User: A tyrosine sits among the aspartates and glutamates of one surface patch on bacterial TsaE, a tRNA threonylcarbamoyladenosine biosynthesis protein. What makes an antibody Fv better against that patch?

Target: MEIKIQSLEQIHEAAREFISAMGDNTVFALYGKMGAGKTTFVKALCEELGVSDVITSPTFAIVNEYRSDEGGELIYHFDFYRIKKLSEVYDMGYEDYFYSGALCFIEWPELVEELLPGDAVKVTIEELEDGTRKIVIND

Starting design: VH: QVQLKESGPGLVAPSQSLSITCTVSGLSISDYGFNWVRQPPGKGLEWLGMIYFLGEIRYNSTLKSRLSISKDNSKSQIFLKMNSLQTIDDARYYCVRQDTSRRILDYWGQGTLVTVSA VL: QAVVTQESALTTSPGETVTLTCRSSTGAVTKKNAANWVQEKPDHLFTGLIGATNIRIPGVPARFSGSLIGDKAALTITGAQTEDEAIYFCALLSGRRTVFGGGTKLTVL

Here is the predicted structure of the unmutated complex.
Amino acid sequence: MEIKIQSLEQIHEAAREFISAMGDNTVFALYGKMGAGKTTFVKALCEELGVSDVITSPTFAIVNEYRSDEGGELIYHFDFYRIKKLSEVYDMGYEDYFYSGALCFIEWPELVEELLPGDAVKVTIEELEDGTRKIVIND
Amino acid sequence: QVQLKESGPGLVAPSQSLSITCTVSGLSISDYGFNWVRQPPGKGLEWLGMIYFLGEIRYNSTLKSRLSISKDNSKSQIFLKMNSLQTIDDARYYCVRQDTSRRILDYWGQGTLVTVSA
Amino acid sequence: QAVVTQESALTTSPGETVTLTCRSSTGAVTKKNAANWVQEKPDHLFTGLIGATNIRIPGVPARFSGSLIGDKAALTITGAQTEDEAIYFCALLSGRRTVFGGGTKLTVL
């Protein structure tokens, strides 16, 4: 499935489309180069899921936890960009997050590829030449 | 020896609520998920929902508005509440343990029969 | 919505190998569906056999095995015994739901 975002005004429409396409999946691995819009898109996803908390990138925590105001759904947002060793991921107890049944949005999943659940959904986010973002869901 | 035992009311009047408790012995429930499943007389199995080890809950979408699942780790108990019962809800109700990381349904309770009648 | 389909009934004899299958209406069954198999015996006794497609639950006899065959999950009983006469349900699991098949009545004559 493919979703295009031609401008930031469209990001919430794209987030609603992504949410309707999530199906029965809970773990989403977001691939893309720095500056492709991964964090901005996760922010839009969380807002559309009913999170009213301030949504920020983890600065020195690997994971942020949010709860939806609508039904209390638990959401974890990971950013593995700063890890140096897989032992850091083991030490945080990553299994308690990935297998919790909560929604997981994982940035920089390539750094923890071997630890991803086998049914994690691969999502590619890239910037095209005209500045359009293309989101591809590989389920 | 891990054992799951469902305890429920037996008979429920139409339009009333059902409460069933699954009591787990022989093991702590804090590391496992638990499913609720029912079997109407002479029919197959219907999944009602589950609670994950850290408390995240998922429901059968067609029944979601009538269901509530919770647990108490200190009592090793999992709870099912269902509102607005009708005769279509006649069934044996089971709790089922799940190893959530491996997705294995390993232990089943003996089930408790619920009959909806005046 | 996903519909999980199983044979309604199968007949075998003691000592024979029998295979039960489990198909999804939404596509091929893979390891991502984490197929589970459960046995129902009188009176309403359920025993888990296989989870995660091919993992035998501790205490289950070795004659029970799980696999993927083509687009389907499969439960194979190698050397069926008279006590294997039962109803067998498969279940497909995801992060948000579990869907049971209609069950297969296995008769051992």
């Amino acid at each position: 499935m493919e979703i295009k975002i031609q401008s930031l005004e469209q990001i919430h429409e794209a987030a609603r489309e992504f949410i309707s396409a999530m199906g029965d999946n809970t773990v989403f691995a977001l691939y893309g180069k720095m500056g492709a819009g991964k964090t901005t898109f996760v922010k839009a996803l969380c807002e559309e899921l009913g999170v009213s908390d301030v949504i920020t990138s983890p600065t020195f925590a690997i994971v942020n936890e949010y709860r939806s105001d609508e039904g209390g759904e638990l959401i974890y947002h990971f950013d593995f960009y700063r890890i140096k060793k897989l032992s850091e991921v083991y030490d945080m107890g990553y299994e308690d997050y990935f297998y919790s049944g909560a929604l997981c949005f994982i940035e920089w999943p390539e750094l923890v590829e071997e630890l991803l659940p086998g049914d994690a959904v691969k999502v590619t986010i890239e910037e095209l030449e005209d500045g359009t973002r293309k989101i591809v869901i590989n389920d | 020896q891990v054992q799951l035992k469902e305890s429920g009311p037996g008979l429920v009047a139409p339009s009333q609520s059902l409460s069933i408790t699954c009591t787990v012995s022989g093991l702590s429930i804090s590391d496992y998920g638990f499913n609720w499943v029912r079997q109407p007389p002479g029919k197959g199995l219907e999944w009602l929902g589950m609670i994950y080890f850290l408390g995240e809950i998922r429901y059968n979408s067609t029944l979601k508005s009538r269901l509530s699942i919770s647990k108490d780790n200190s009592k090793s108990q999992i709870f099912l509440k269902m509102n607005s019962l009708q005769t279509i809800d006649d069934a044996r109700y089971y709790c089922v343990r799940q190893d959530t990381s491996r997705r294995i349904l390993d232990y089943w309770g003996q089930g408790t029969l619920v009959t909806v009648s005046a | 919505q996903a519909v999980v389909t199983q044979e309604s009934a199968l007949t075998t004899s003691p000592g024979e190998t029998v295979t039960l299958t489990c198909r999804s209406s939404t596509g091929a069954v893979t390891k991502k569906n984490a197929a589970n198999w459960v046995q129902e015996k009188p009176d309403h006794l359920f025993t888990g056999l296989i989870g995660a497609t091919n993992i035998r639950i501790p205490g289950v006899p070795a004659r029970f095995s799980g696999s993927l065959i083509g687009d389907k999950a499969a439960l194979t009983i190698t050397g069926a015994q008279t006590e294997d006469e039962a109803i067998y349900f498969c279940a497909l699991l995801s992060g948000r739901r579990t869907v049971f098949g209609g069950g297969t009545k296995l008769t051992v004559l």

Expert: Every structure and every change in binding here is a computed prediction, with nothing measured. Numbering runs sequentially along each chain. Binder residues are labelled VH or VL, and the others, like that tyrosine, Tyr99, belong to the target.

User: The first round is VL G95P/R96Q. What happens?

Expert: VL Gly95 only grazes Asp24 and Thr26, while VL Arg96 hydrogen-bonds to the backbone from Gly23 to Asn25 and forms a salt bridge with Glu73. The pair is predicted to diminish binding sharply. No reliable bound structure emerges, so either a stiffened loop or the lost charge could be responsible.

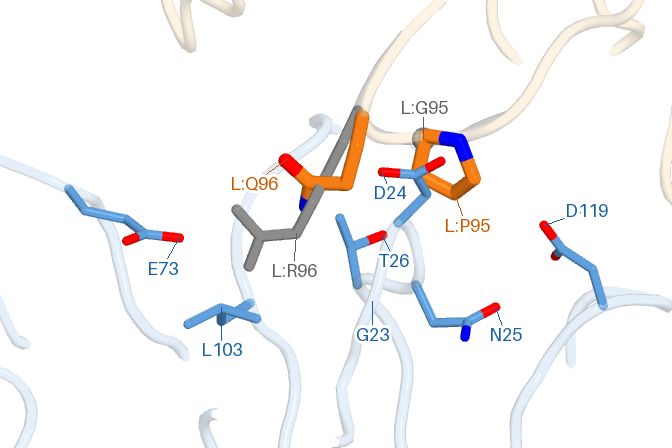
VL G95P/R96Q overlaid on the earlier pose near Asp24, Thr26 and Glu73, with old side chains gray, new ones orange and target residues blue. Here and below, any dashes link polar atoms that lie close in one sampled model; the text follows the consensus of the predictions, so the two can differ.

User: What about VH R102Q/VL K32R?

Expert: VH Arg102 has no lasting contact with the target, and VL Lys32 rests against Gly118 and Asp119. The variant is expected to be a much weaker binder. It cannot be placed with confidence, and the original contacts do not explain the loss.

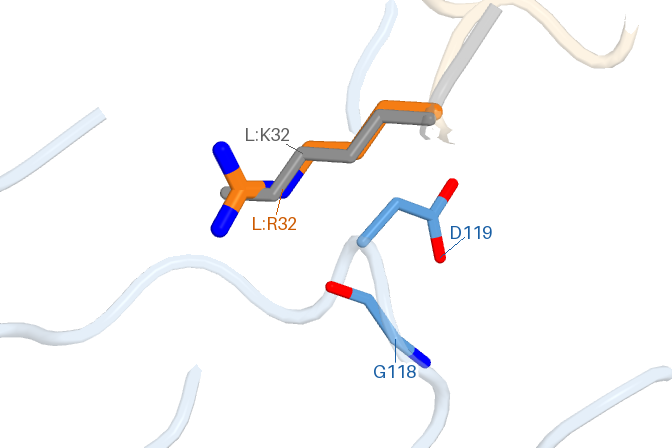
VL K32R overlaid on the earlier pose beside Gly118 and Asp119.

User: And VH R58G/VL R96S?

Expert: Both arginines pair with Glu73. VH Arg58 also hydrogen-bonds to the Gly101 backbone, and VL Arg96 to the loop around Asp24. Replacing them is predicted to be very harmful. The complex is uncertain, but glycine and serine plausibly lack the reach and charge to hold the glutamate.

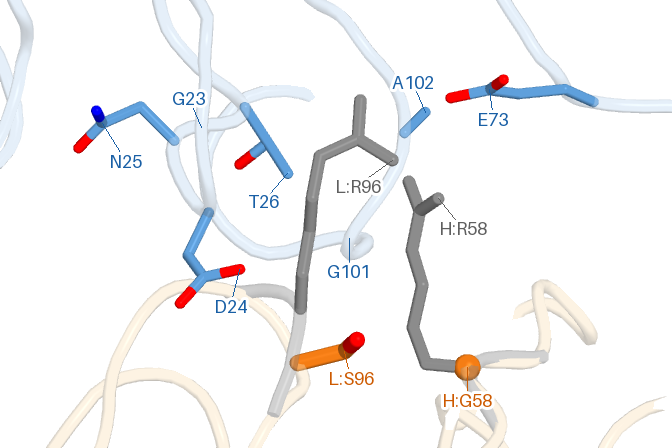
VH R58G/VL R96S overlaid on the earlier pose near Asp24, Glu73 and Gly101.

User: How does VH E56V/R58K with VL K32R fare?

Expert: VH Glu56 touches Gly101 and hydrogen-bonds to the Leu74 backbone, but lies near the like charge of Glu73. VH Arg58 pairs with that glutamate, and VL Lys32 meets Gly118 and Asp119. Together the substitutions are predicted to diminish binding greatly, leaving no dependable pose. Lysine may not reproduce the forked hydrogen bonding of VH Arg58, though three simultaneous changes obscure the cause.

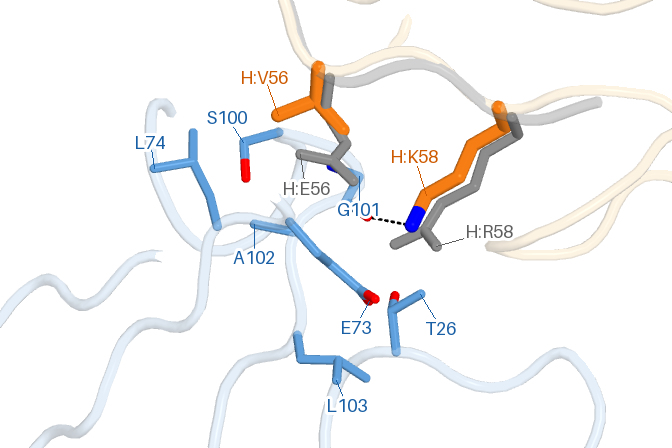
VH E56V/R58K near Glu73, Leu74 and Gly101.

User: What does VH F53P do alone?

Expert: VH Phe53 lies against Asp96, Tyr99 and Ser100. With proline there, the design is expected to be a far weaker binder. Its contacts are unresolved, but proline removes a broad aromatic surface and may also distort CDR-H2.

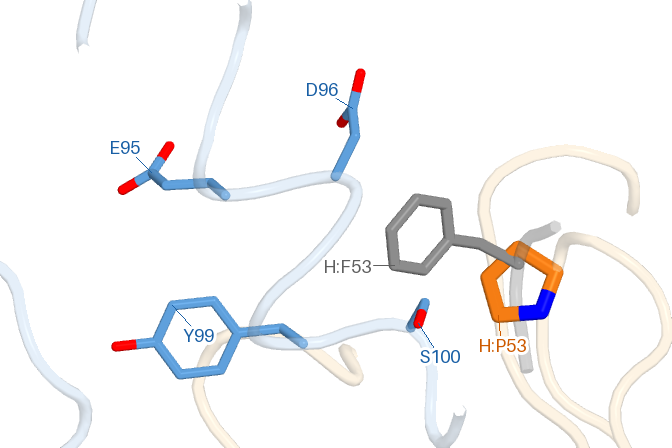
VH F53P beside Asp96, Tyr99 and Ser100.

User: And VH R58K with VL K32R/G95S?

Expert: VH Arg58 links Glu73 and Gly101, VL Lys32 touches Gly118 and Asp119, and VL Gly95 brushes Asp24 and Thr26. The combination is predicted to be strongly harmful and yields no trustworthy complex. VH R58K is again a suspect, without being isolated.

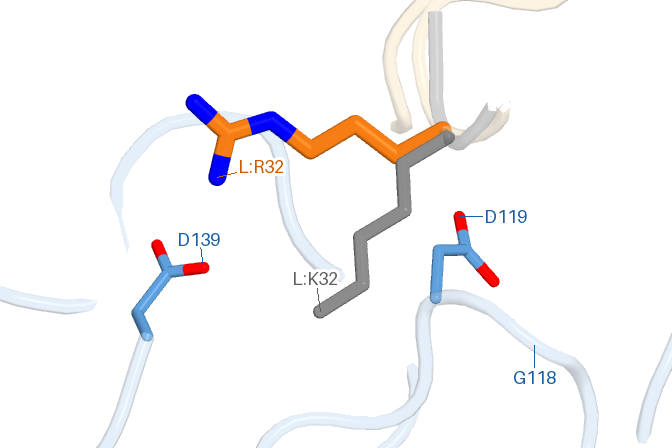
VL K32R overlaid on the earlier pose near Gly118, Asp119 and Asp139.

User: What about VH S101P?

Expert: VH Ser101, in CDR-H3, sits against Tyr99. This substitution is predicted to diminish binding severely. No clear pose results. Proline restricts the backbone and removes its amide hydrogen, which may disturb the loop's fit against the tyrosine.

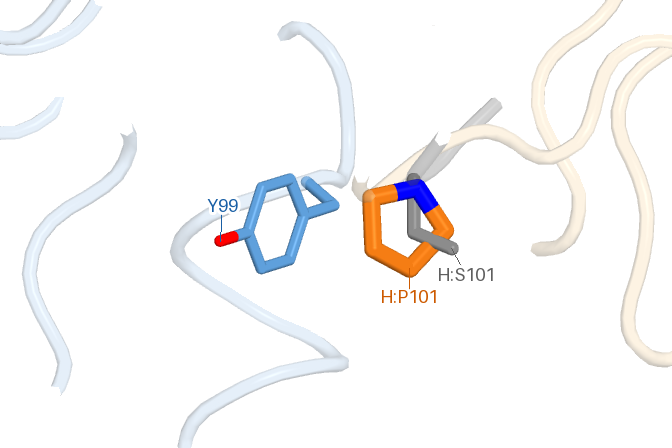
VH S101P beside Tyr99.

User: How does VH E56V/R103K with VL K32R fare?

Expert: VH Glu56 contacts Leu74 and Gly101 close to Glu73, VH Arg103 forms a salt bridge with Asp119, and VL Lys32 leans on Gly118 and Asp119. This set is predicted to boost binding greatly, and it replaces the start as the best design so far.

VH Val56 nestles against Ser100 and Gly101, and VH Lys103 keeps the salt bridge. VL Arg32 touches Asp119, Val121 and Asp139 and hydrogen-bonds to the backbones of Ala120 and Asn138, while VL Arg96 loses its bond to Gly23. Less charge repulsion and arginine's longer reach may both contribute. Yet VH E56V and VL K32R also appear together in round four, so their value seems to depend on keeping VH Arg58, gaining VH Lys103, or both.

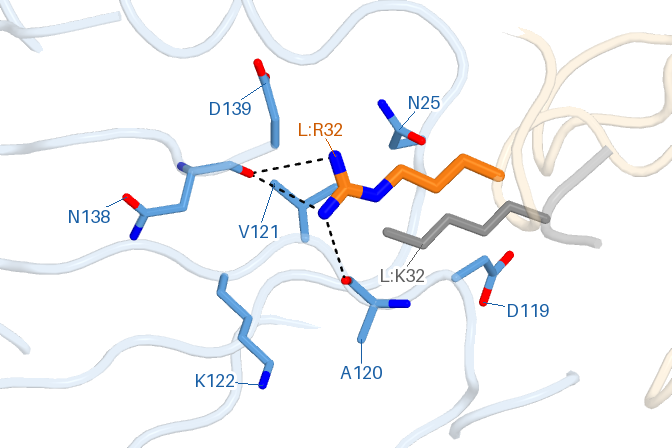
VL K32R among Asp119, Ala120, Val121, Asn138 and Asp139.

User: With those three carried forward, what does VH Y52N do?

Expert: VH Tyr52 covers Ser100 and Gly101. The asparagine variant is expected to be a much weaker binder than the best design so far. It has no reliable placement, perhaps because a short amide cannot replace a flat ring lying over such small residues.

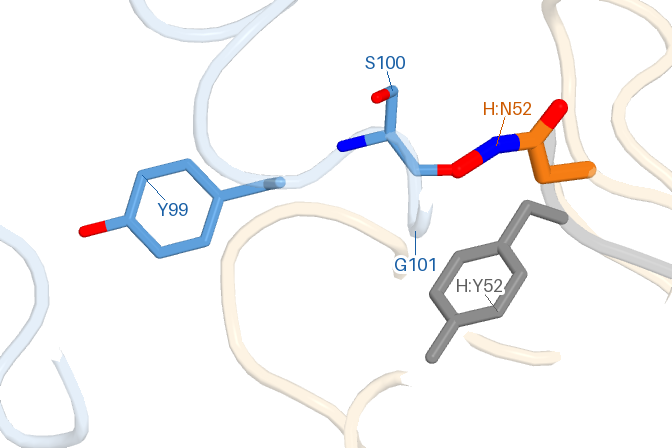
VH Y52N near Tyr99, Ser100 and Gly101.

User: And VH Y52S/F53Y?

Expert: Between them, the two original rings contact Asp96 and the stretch from Tyr99 to Gly101. The change is predicted to be very harmful, with the new contacts uncertain. Losing VH Tyr52 could suffice, as the previous round suggests, so tyrosine at VH position 53 cannot be judged separately.

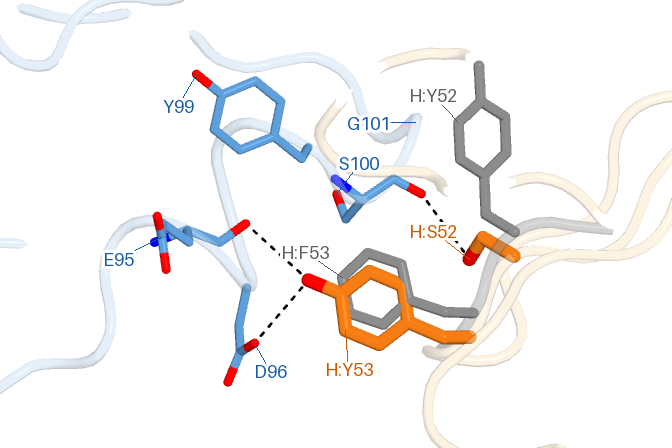
VH Y52S/F53Y near Asp96, Tyr99, Ser100 and Gly101.

User: What about VH R58K with VL S94E/R96L?

Expert: Both arginines pair with Glu73, and VL Ser94 and VL Arg96 touch Asp24. These substitutions are predicted to diminish binding steeply. No convincing structure emerges, but removing a positive charge and adding a negative one probably suits this acidic surface poorly.

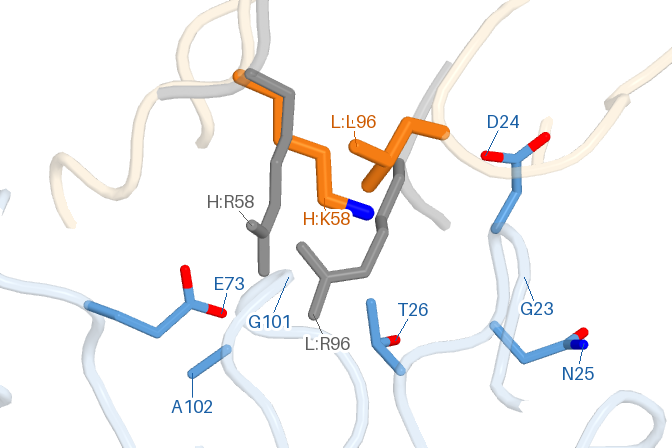
VH R58K/VL R96L overlaid on the earlier pose near Asp24, Glu73 and Gly101.

User: What happens with VH Y52K/VL R32S?

Expert: VH Tyr52 lies over Ser100 and Gly101, and VL Arg32 bridges the backbones of Ala120 and Asn138. The result is expected to be a far weaker binder. Its pose is unsettled, and the missing ring, serine's short reach or both may be the cause.

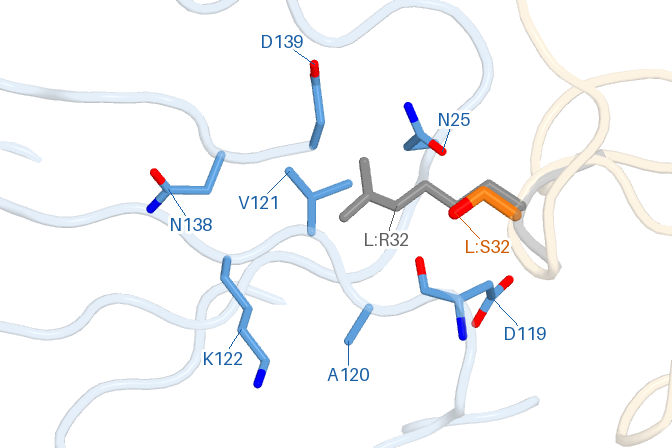
VL R32S overlaid on the earlier pose near Asp119, Ala120 and Asn138.

User: And VH Y52T with VL R32Q/R97K?

Expert: VH Tyr52 and VL Arg32 start with those same contacts, and VL Arg97 forms a salt bridge with Asp24. The trio is predicted to be severely harmful and cannot be positioned reliably. That fits a need for the tyrosine ring, but says little about either VL substitution alone.

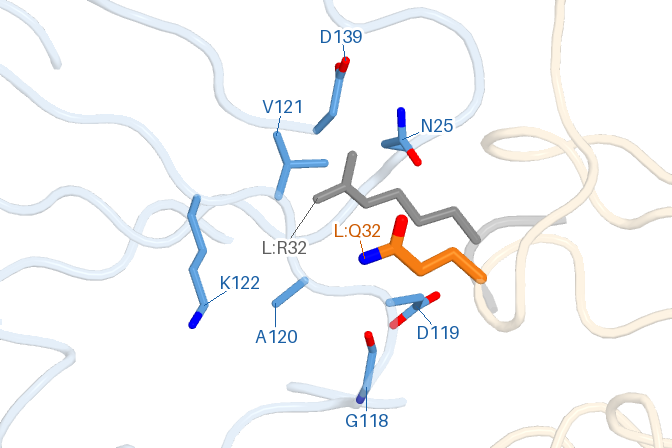
VL R32Q overlaid on the earlier pose near Asp119, Ala120 and Val121.

User: What does VL G95S do alone?

Expert: In the best design so far, VL Gly95 shares a backbone hydrogen bond with Asp24. Serine is predicted to boost binding and is carried forward. It touches and hydrogen-bonds to Thr26 in place of that backbone bond. VL Arg96 also gains contact with Thr26, while VH Val56 loses Ser100. A small hydroxyl group seems to suit the neighbouring threonine, which suggests that serine itself is not the problem in round six, although the background differs.

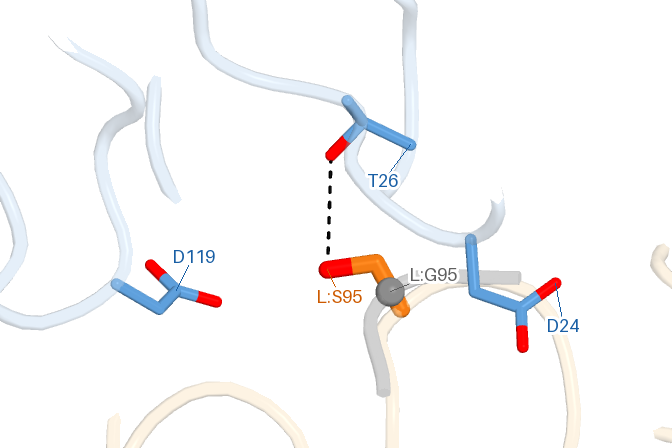
VL G95S beside Asp24 and Thr26.

User: How does VH L54G/S101T fare?

Expert: VH Leu54 touches Asp96, and VH Ser101 touches Tyr99. The pair is predicted to be helpful, and both are kept. VH Gly54 makes no persistent contact, while VH Thr101 stays against Tyr99. Threonine's extra methyl may fit the ring without proline's backbone restriction, or glycine may relieve an awkward meeting of leucine and aspartate. Neither can take the credit alone.

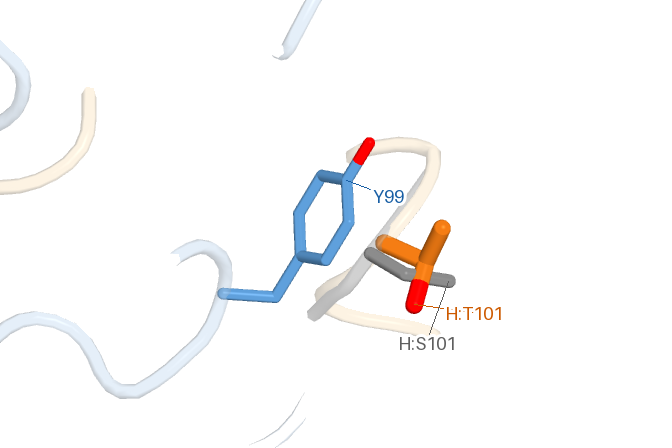
VH S101T beside Tyr99.

User: Which design is best overall?

Expert: It carries VH L54G/E56V/S101T/R103K and VL K32R/G95S. It is expected to be a much stronger binder than the start, and its interface is modelled with confidence.

Final design: VH: QVQLKESGPGLVAPSQSLSITCTVSGLSISDYGFNWVRQPPGKGLEWLGMIYFGGVIRYNSTLKSRLSISKDNSKSQIFLKMNSLQTIDDARYYCVRQDTTRKILDYWGQGTLVTVSA VL: QAVVTQESALTTSPGETVTLTCRSSTGAVTKRNAANWVQEKPDHLFTGLIGATNIRIPGVPARFSGSLIGDKAALTITGAQTEDEAIYFCALLSSRRTVFGGGTKLTVL

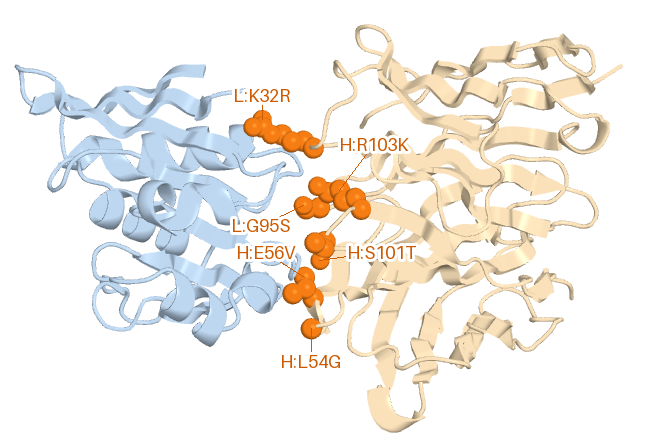
The final complex, with the target pale blue, the binder pale orange and side chains that differ from the start as orange spheres.

User: So what does this target want from a binder?

Expert: The predictions favor aromatic rings at VH positions 52 and 53, over Asp96 and Tyr99 to Gly101, and single substitutions support both. They also favor positive charges facing the acidic residues: VH Arg58 and VL Arg96 at Glu73, VL Arg97 at Asp24, VH Lys103 at Asp119, and VL Arg32 reaching past Asp119 to the Ala120 backbone. The evidence for these comes from contacts and combined substitutions, so their individual worth is less certain.

Smaller side chains complete the interface. Serine at VL position 95, bonding to Thr26, is favored in its own right, while VH Gly54, Val56 and Thr101 are favored as parts of combinations. The predictions argue against losing either ring and against proline at VH positions 53 and 101. More tentatively, they argue against acidic side chains near Glu73 or Asp24, and against replacing the arginines at Glu73, even with lysine at VH position 58.